Mutations in a minibinder against a Rhizobiaceae nucleic acid binding protein

The starting design is a 90-residue minibinder that lays two helices across the strands and loops of its target, a nucleic acid binding protein from Rhizobiaceae.

Starting design: MILSEEEFDEFIKKLFDKYSKKFMEVIAKILGIEPSEDTYDRYLKHLYYILVRDAMREKGELGEDEELNPDEFSTEELKEKLKEYIKENQ

Target: MLKGHALFAVALVFASTVAAQENPYPGRPGLAYPEATPEETASCSDLEKTVSGFNPPVEERVDLWASGPITMVETDKVLWYVAICALPGARVLCVTYSENGMKVGDMVTVRGAMRVQDAHHIVLDPCLASRD

In silico complex, binder last:
């Protein structure tokens, strides 16, 4: 009389079938699910490729992780508005909560909920930024 | 001071009116578009978040250089948390 062992190695079923969270946005550097980290951040030169023709459902949150030089820092004493990259490429506006010693010219990584106005204007709101 | 619901709402409205104009101007300047109702709703959440964060920092519950993750909270959760901090300090 042996049984104490349910052969049901239940745990393995959960390891399952989700094939390692493959890149949900192939060919679009920097995009990720809100709770995930992308394989690579988008550089300034990647941004057009990232957002060109990208039209997710309005209710689908998509995050962008992008790295580039700060081109603007402004504040209203409540929020900080940090832009990276420059026209004629795309600019990314990061709406964030603190300056963190960031200044124009610093290389930073920004991440947040992406809203694309057009191929040249991207907003991350909310957004977090870190200096490299 | 204990604030009624109406007094609390008026306090928030005054802060919103004072500070949101710059947010809308920056959005329009960078994007070339006019703010929408969604834009105003997002600013309200930011305002609640900042007020809660600053209250936590003042009480030593959060470090001066620490941020919470705003995505972990709804606007209503932040509003209720702010009311708790105001009540505690009266």
């Amino acid at each position: 009389m042996l049984k104490g062992h349910a052969l049901f190695a239940v745990a393995l079923v959960f390891a399952s079938t989700v094939a390692a969270q493959e890149n949900p946005y192939p060919g679009r550097p920097g995009l990720a699910y809100p709770e995930a980290t992308p394989e690579e951040t988008a550089s300034c030169s990647d941004l057009e490729k990232t957002v060109s023709g990208f039209n997710p459902p309005v209710e689908e949150r998509v995050d962008l992780w992008a790295s580039g030089p700060i081109t603007m820092v402004e504040t209203d004493k409540v929020l900080w508005y940090v832009a990276i990259c420059a026209l004629p490429g795309a600019r990314v506006l990061c709406v964030t909560y603190s300056e963190n010693g960031m200044k124009v010219g610093d290389m930073v990584t920004v991440r947040g909920a992406m809203r694309v106005q057009d191929a040249h204007h991207i907003v991350l709101d909310p957004c977090l930024a870190s200096r490299d | 001071m204990i604030l009624s619901e109406e007094e609390f709402d008026e306090f928030i409205k005054k802060l919103f009116d004072k500070y949101s104009k710059k947010f809308m101007e920056v959005i329009a300047k960078i994007l070339g578009i006019e703010p929408s109702e969604d834009t105003y709703d997002r600013y309200l959440k930011h305002l609640y978040y900042i007020l809660v964060r600053d209250a936590m920092r003042e009480k030593g519950e959060l470090g001066e250089d620490e941020e919470l993750n705003p995505d972990e909270f709804s606007t209503e959760e932040l509003k209720e948390k702010l009311k708790e901090y105001i009540k505690e300090n009266q």

Binder helix 1 covers a largely hydrophobic surface that includes target M72, L79, Y81 and V123. Helix 2 meets target L79, Y97, R115 and D125, and a later binder loop reaches target R61. All structures and outcomes here are computed rather than measured, with each mutation judged by how a prediction model scores the interface. Each mutant is made from, and compared with, the template, meaning the best design so far.

1. What does K to R at position 29 do? It is predicted to stabilize the complex and enters the template. On helix 1, K29 has no steady target contact, whereas R29 forms a salt bridge with target E74. Arginine's longer reach and broader charged group may suit this acidic partner.

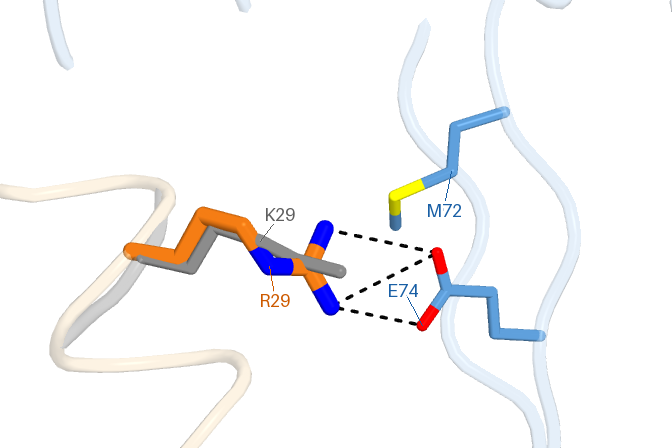
K to R at position 29 near target M72 and E74, with the old side chain gray, the new one orange and target residues blue. Here and below, any dashes link polar atoms that lie close in one sampled model; the discussion ignores those that don't recur across predictions.

2. How does Y to I at position 43 fare? This mutant is a far poorer predicted binder. Y43, on helix 2, rests against target L79 and hydrogen bonds to target D76. With isoleucine the binder cannot be placed reliably, perhaps because a short, branched side chain cannot replace the ring.

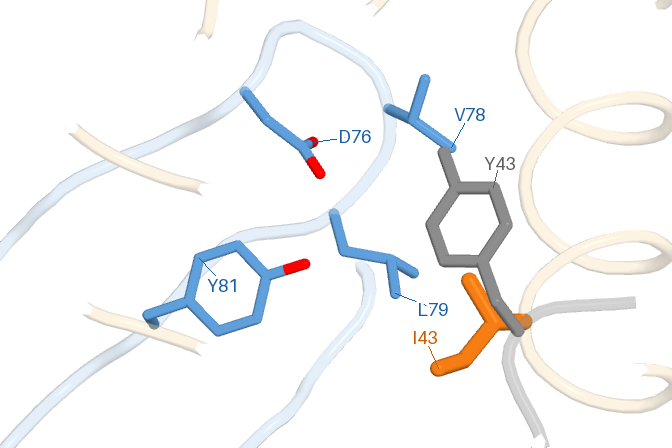
Y to I at position 43, with target D76, V78, L79 and Y81.

3. What follows from R to L at position 42? The modelled interaction gets weaker. R42, on helix 2, forms a salt bridge with target D125, while leucine only touches it. The bridge from binder D38 to target R115 also disappears, so lost charge pairing is a likely cause.

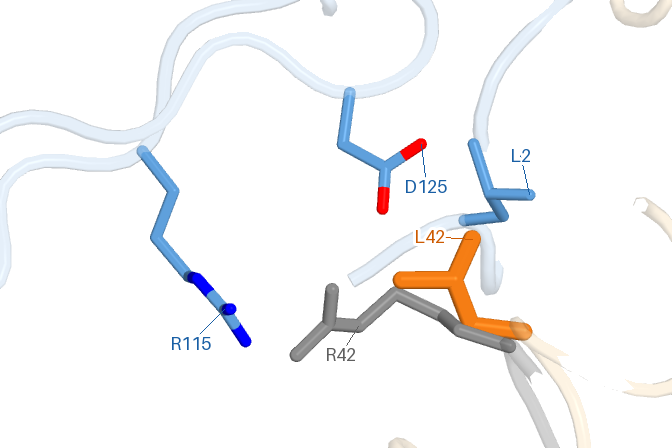
R to L at position 42, with target R115 and D125.

4. Does D to E at position 71 matter? The prediction is essentially unchanged, and the template keeps D71. Either acid in this loop lies against target R61 and P126 and pairs with the charge of R61, so the extra length seems to add nothing.

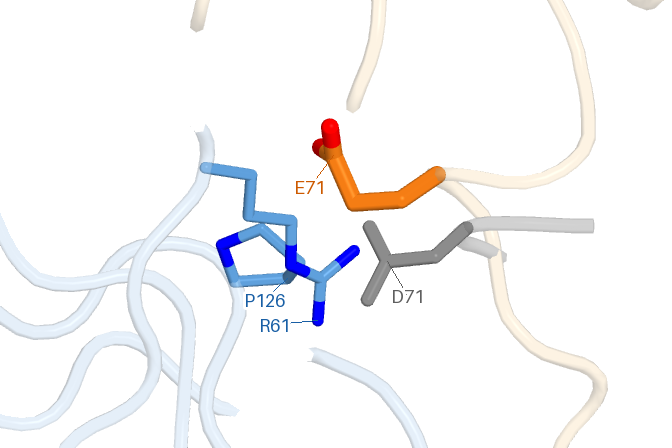
D to E at position 71, with target R61 and P126.

5. What about R to E at position 42? It is a predicted loss. Glutamate gains a salt bridge to target R115, but binder D38 loses its own, and the former attraction to target D125 becomes a meeting of like charges. D125 appears to be the more useful partner.

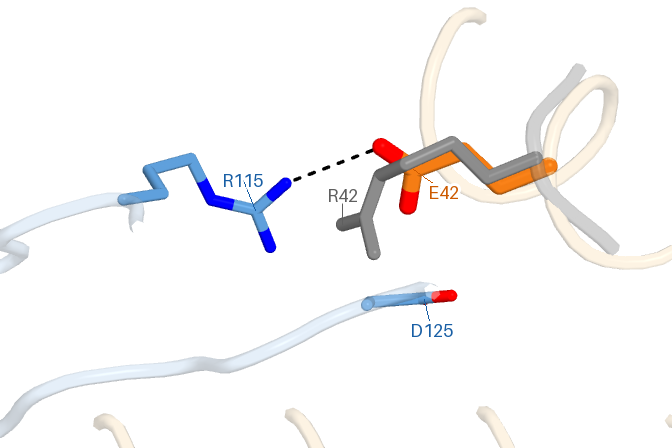
R to E at position 42, with target R115 and D125.

6. What happens with H to K at position 46? The modelled interaction gets much weaker. H46, on helix 2, nestles among target L79, V95, Y97, D125 and P126, hydrogen bonding to Y97 and D125. Lysine makes a salt bridge with D125 but gives up Y97 and P126, suggesting that charge cannot replace the ring's fit.

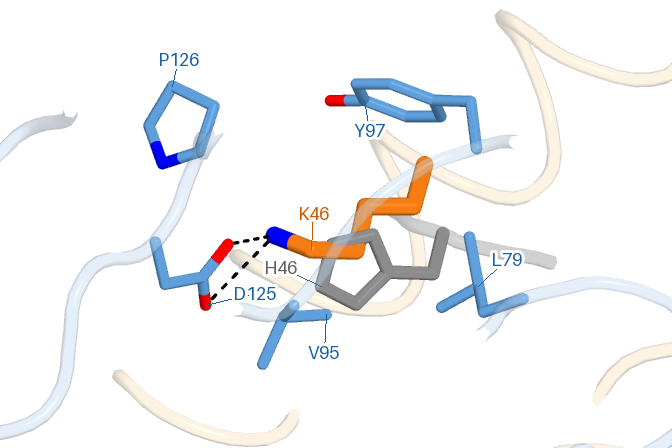
H to K at position 46, with target L79, V95, Y97, D125 and P126.

7. And H to R at position 46? It is far inferior by the score. No dependable binding arrangement emerges, so the new contacts are unknown. Arginine may be too long for histidine's place between target Y97 and D125.

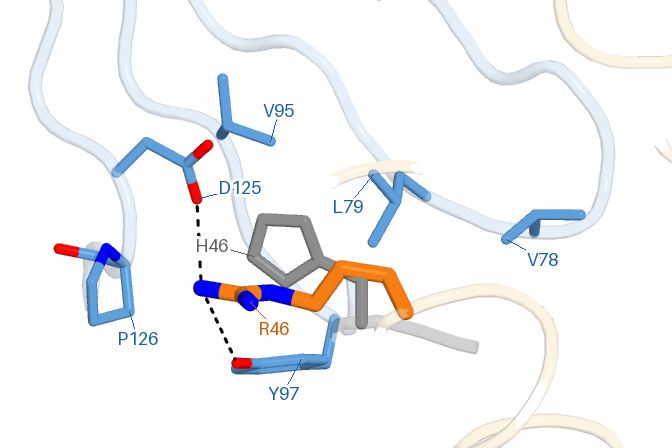
H to R at position 46, with target L79, Y97 and D125.

8. What comes of combining A to F at position 28, I to V at position 30 and K to F at position 45? The predicted gain is large, and all three enter the template. On helix 1, F28, like the alanine, has no steady target contact. V30 keeps target M72 but leaves target L93, which binder L31 now touches. On helix 2, F45 grazes target Y97, where lysine made no lasting contact. Hydrophobic packing may improve, but these modest shifts do not explain the size of the gain, and no single mutation can be credited.

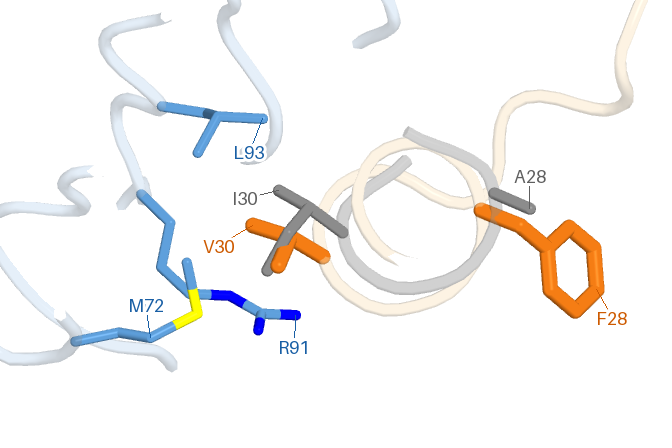
I to V at position 30 and A to F at position 28, with target M72, R91 and L93.

9. How do F to Y at position 23, Y to R at position 43 and H to N at position 46 fare together? They are predicted to destabilize the complex. Y23, on helix 1, trades contact with target V95 for a hydrogen bond to target D125, and R43 loses target L79. N46 keeps histidine's hydrogen bonds but no longer lies against target V95 or P126. Lost packing seems to outweigh the polar bonding, though the mutations cannot be separated.

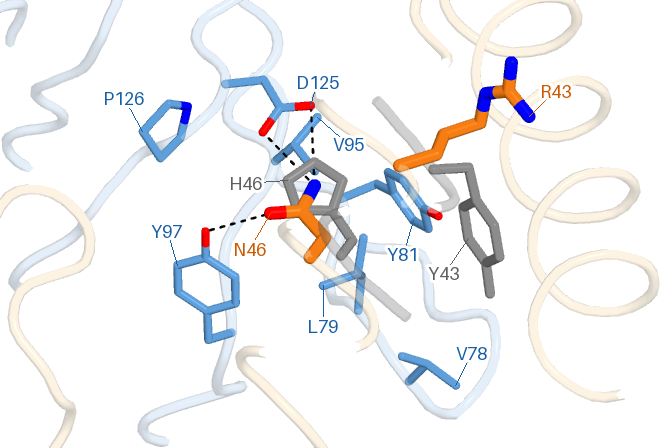
H to N at position 46 and Y to R at position 43, with target L79, V95, Y97 and D125.

10. What about F to Y at position 23, V to I at position 26 and H to F at position 46? The predicted loss is large, and the binder's placement becomes uncertain. In the template, F23 and V26 both touch target Y81. Phenylalanine cannot make the hydrogen bonds of binder H46, but the bulkier helix 1 residues could also contribute.

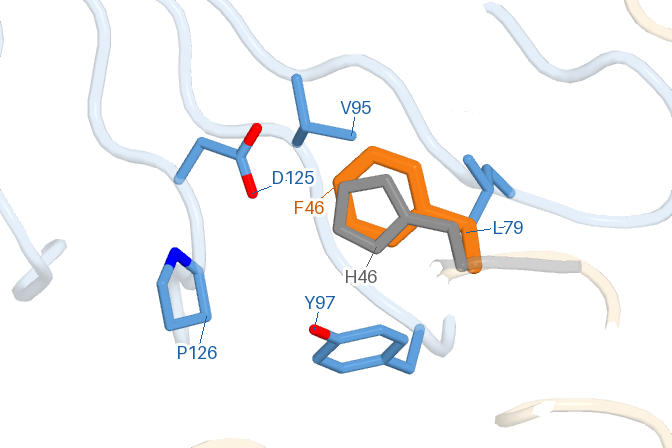
H to F at position 46, with target L79, Y97 and D125.

11. What does I to L at position 27 do? It gives a better predicted binder, which becomes the template. Isoleucine brushes target L93 and V123, while leucine brushes L93 and V95. A backbone hydrogen bond also appears between binder F23 and target Y81, so leucine's shape may help helix 1 settle.

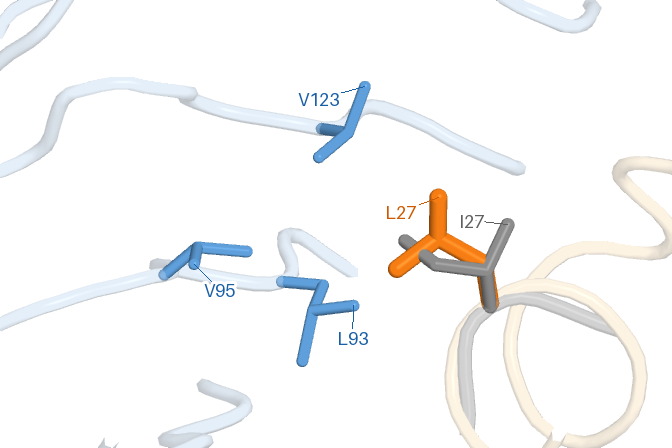
I to L at position 27, with target L93, V95 and V123.

12. How does R to K at position 29 fare in this template? It is predicted to destabilize the complex greatly. Here lysine keeps the salt bridge with target E74, so that bridge alone cannot explain the preference for arginine. Binder K22 loses target Y81 and binder L31 loses target I122, hinting at a shift along helix 1.

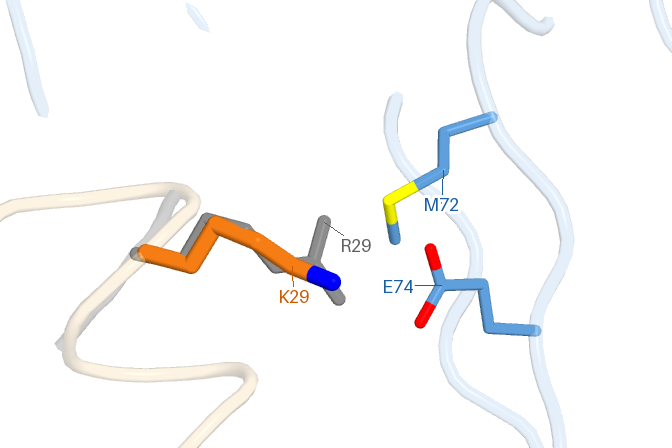
R to K at position 29, with target M72 and E74.

13. What follows from H to L at position 46? The mutant is a much poorer predicted binder. Of histidine's target partners, leucine retains only L79, and it cannot hydrogen bond to Y97 or D125. Hydrophobic bulk alone seems insufficient for this partly polar site.

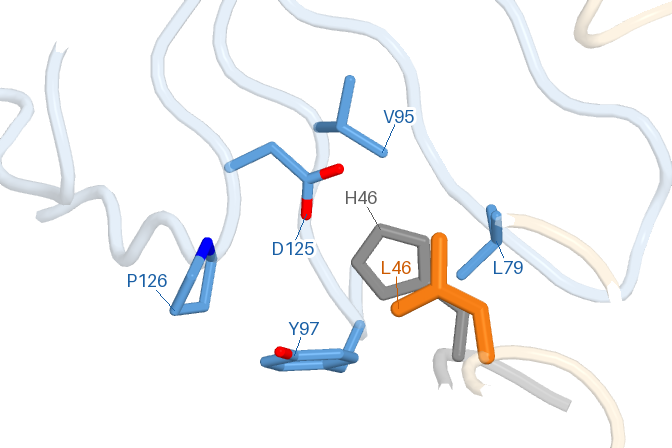
H to L at position 46, with target L79, Y97 and D125.

14. What happens with L to P at position 27, R to E at position 29 and R to Y at position 42? The combination is far inferior by the score and yields no trustworthy model of the complex. Proline may disrupt helix 1, E29 may repel target E74, and Y42 cannot form a salt bridge with target D125. Any of these could be responsible.

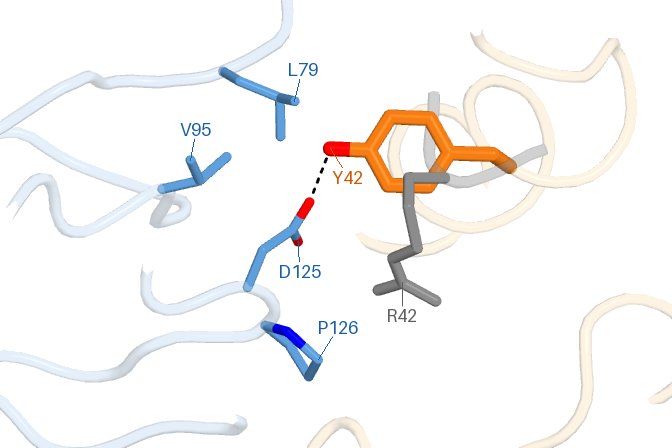
R to Y at position 42, with target L79, V95, D125 and P126.

15. What comes of L to K at position 31, G to S at position 32 and H to E at position 46? The modelled interaction gets far weaker, with no reliable placement. K31 would bring charge to leucine's hydrophobic site by target L93, I122 and V123, and E46 would face the acidic target D125. Serine may also restrict the loop where glycine skims target Q117. Their separate effects are unknown.

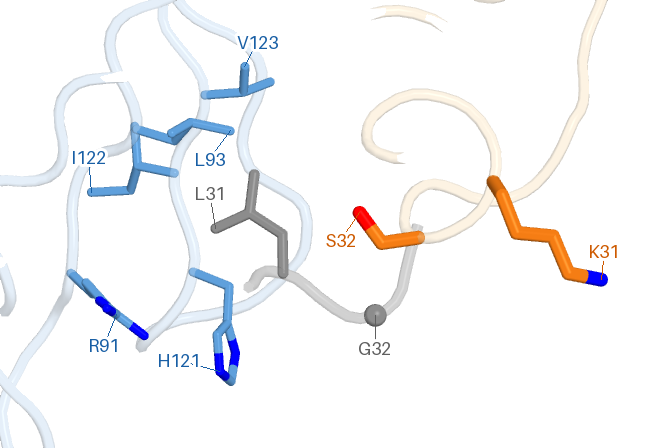
L to K at position 31 and G to S at position 32, overlaid on the template's pose, with target L93, H121, I122 and V123.

16. Does Y to W at position 19 matter? The two are about level by the score, so Y19 stays. Both rings sit on target V78 from helix 1. The larger one finds no new partner, while binder F23 loses its contact with target L79.

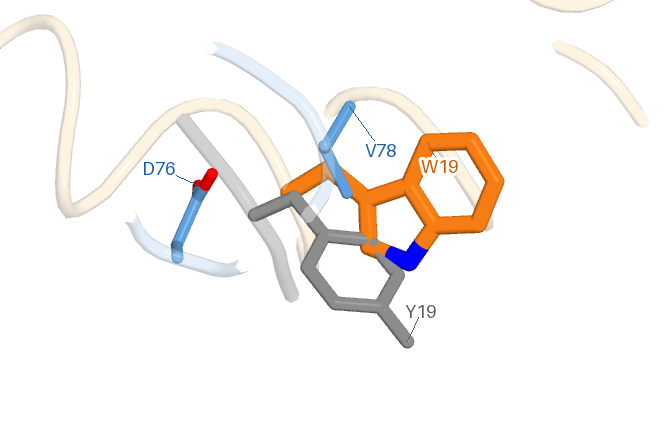
Y to W at position 19, with target D76 and V78.

17. How about D to Q at position 71? Predicted binding holds steady, and D71 remains. Aspartate now forms salt bridges with target R61 and R111 but lies near the acidic D63. Glutamine touches R61 and hydrogen bonds to D63, so relief from repulsion may offset the lost bridges.

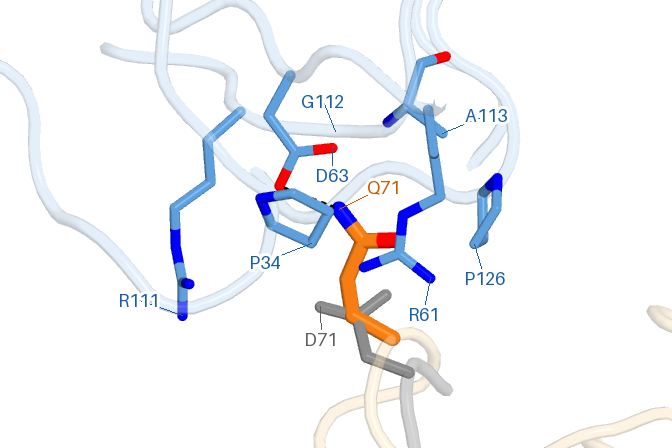
D to Q at position 71, with target R61, D63 and R111.

18. What does Y to S at position 49 do? It brings a predicted loss. Y49, on helix 2, leans on target Y97, which serine scarcely reaches. The aromatic surface is probably what is missed, although the backbone hydrogen bond between binder F23 and target Y81 also goes.

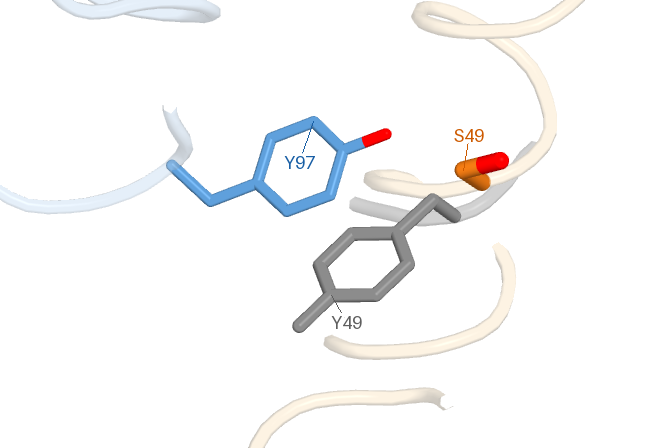
Y to S at position 49, with target Y97.

19. And R to I at position 29? The mutant is a far poorer predicted binder. Isoleucine loses the salt bridge with target E74 and makes no steady contact instead, while binder K22 stops packing against target E74 and Y81. A short nonpolar side chain seems ill suited to this acidic spot.

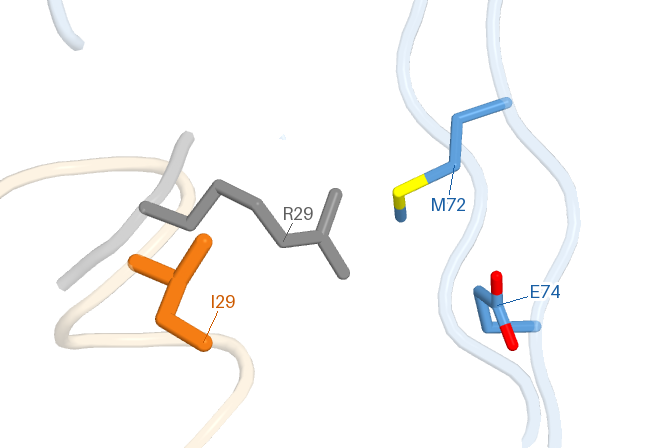
R to I at position 29, with target M72 and E74.

The best design overall is mutant 11, a far better predicted binder than the start, with a confidently modelled interface. It carries I to L at position 27, A to F at position 28, K to R at position 29, I to V at position 30 and K to F at position 45.

Final design: MILSEEEFDEFIKKLFDKYSKKFMEVLFRVLGIEPSEDTYDRYLFHLYYILVRDAMREKGELGEDEELNPDEFSTEELKEKLKEYIKENQ

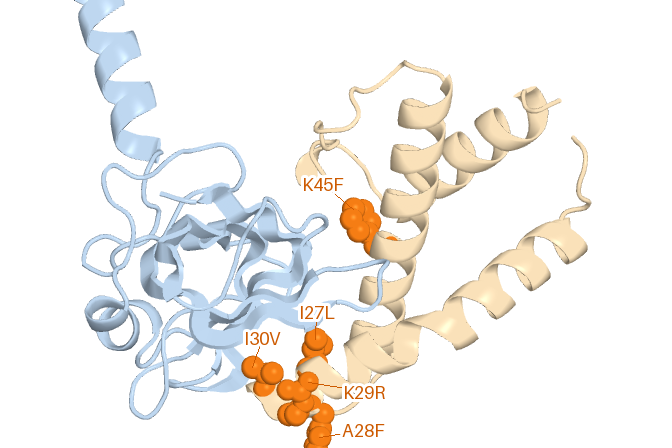
The final complex, with the target pale blue, the binder pale orange and side chains that differ from the start as orange spheres.

On binder helix 1, the predictions favor a hydrophobic face of F23, V26, L27, V30 and L31 over target M72, L79, Y81, L93, V95 and V123. They also favor arginine at position 29 beside target E74, where even lysine falls well short. Binder F28, V30 and F45 are supported only as a group.

On helix 2, they favor H46, which combines close packing with hydrogen bonds to target Y97 and D125. Around it they prefer a positive R42 beside target D125, and aromatic Y43 and Y49 against target L79 and Y97. Binder position 19 tolerates tryptophan, and position 71 glutamate or glutamine. The changes to avoid, by these predictions, are replacing H46, removing or reversing the positive charge at position 29 or 42, and exchanging the rings at 43 or 49 for smaller side chains.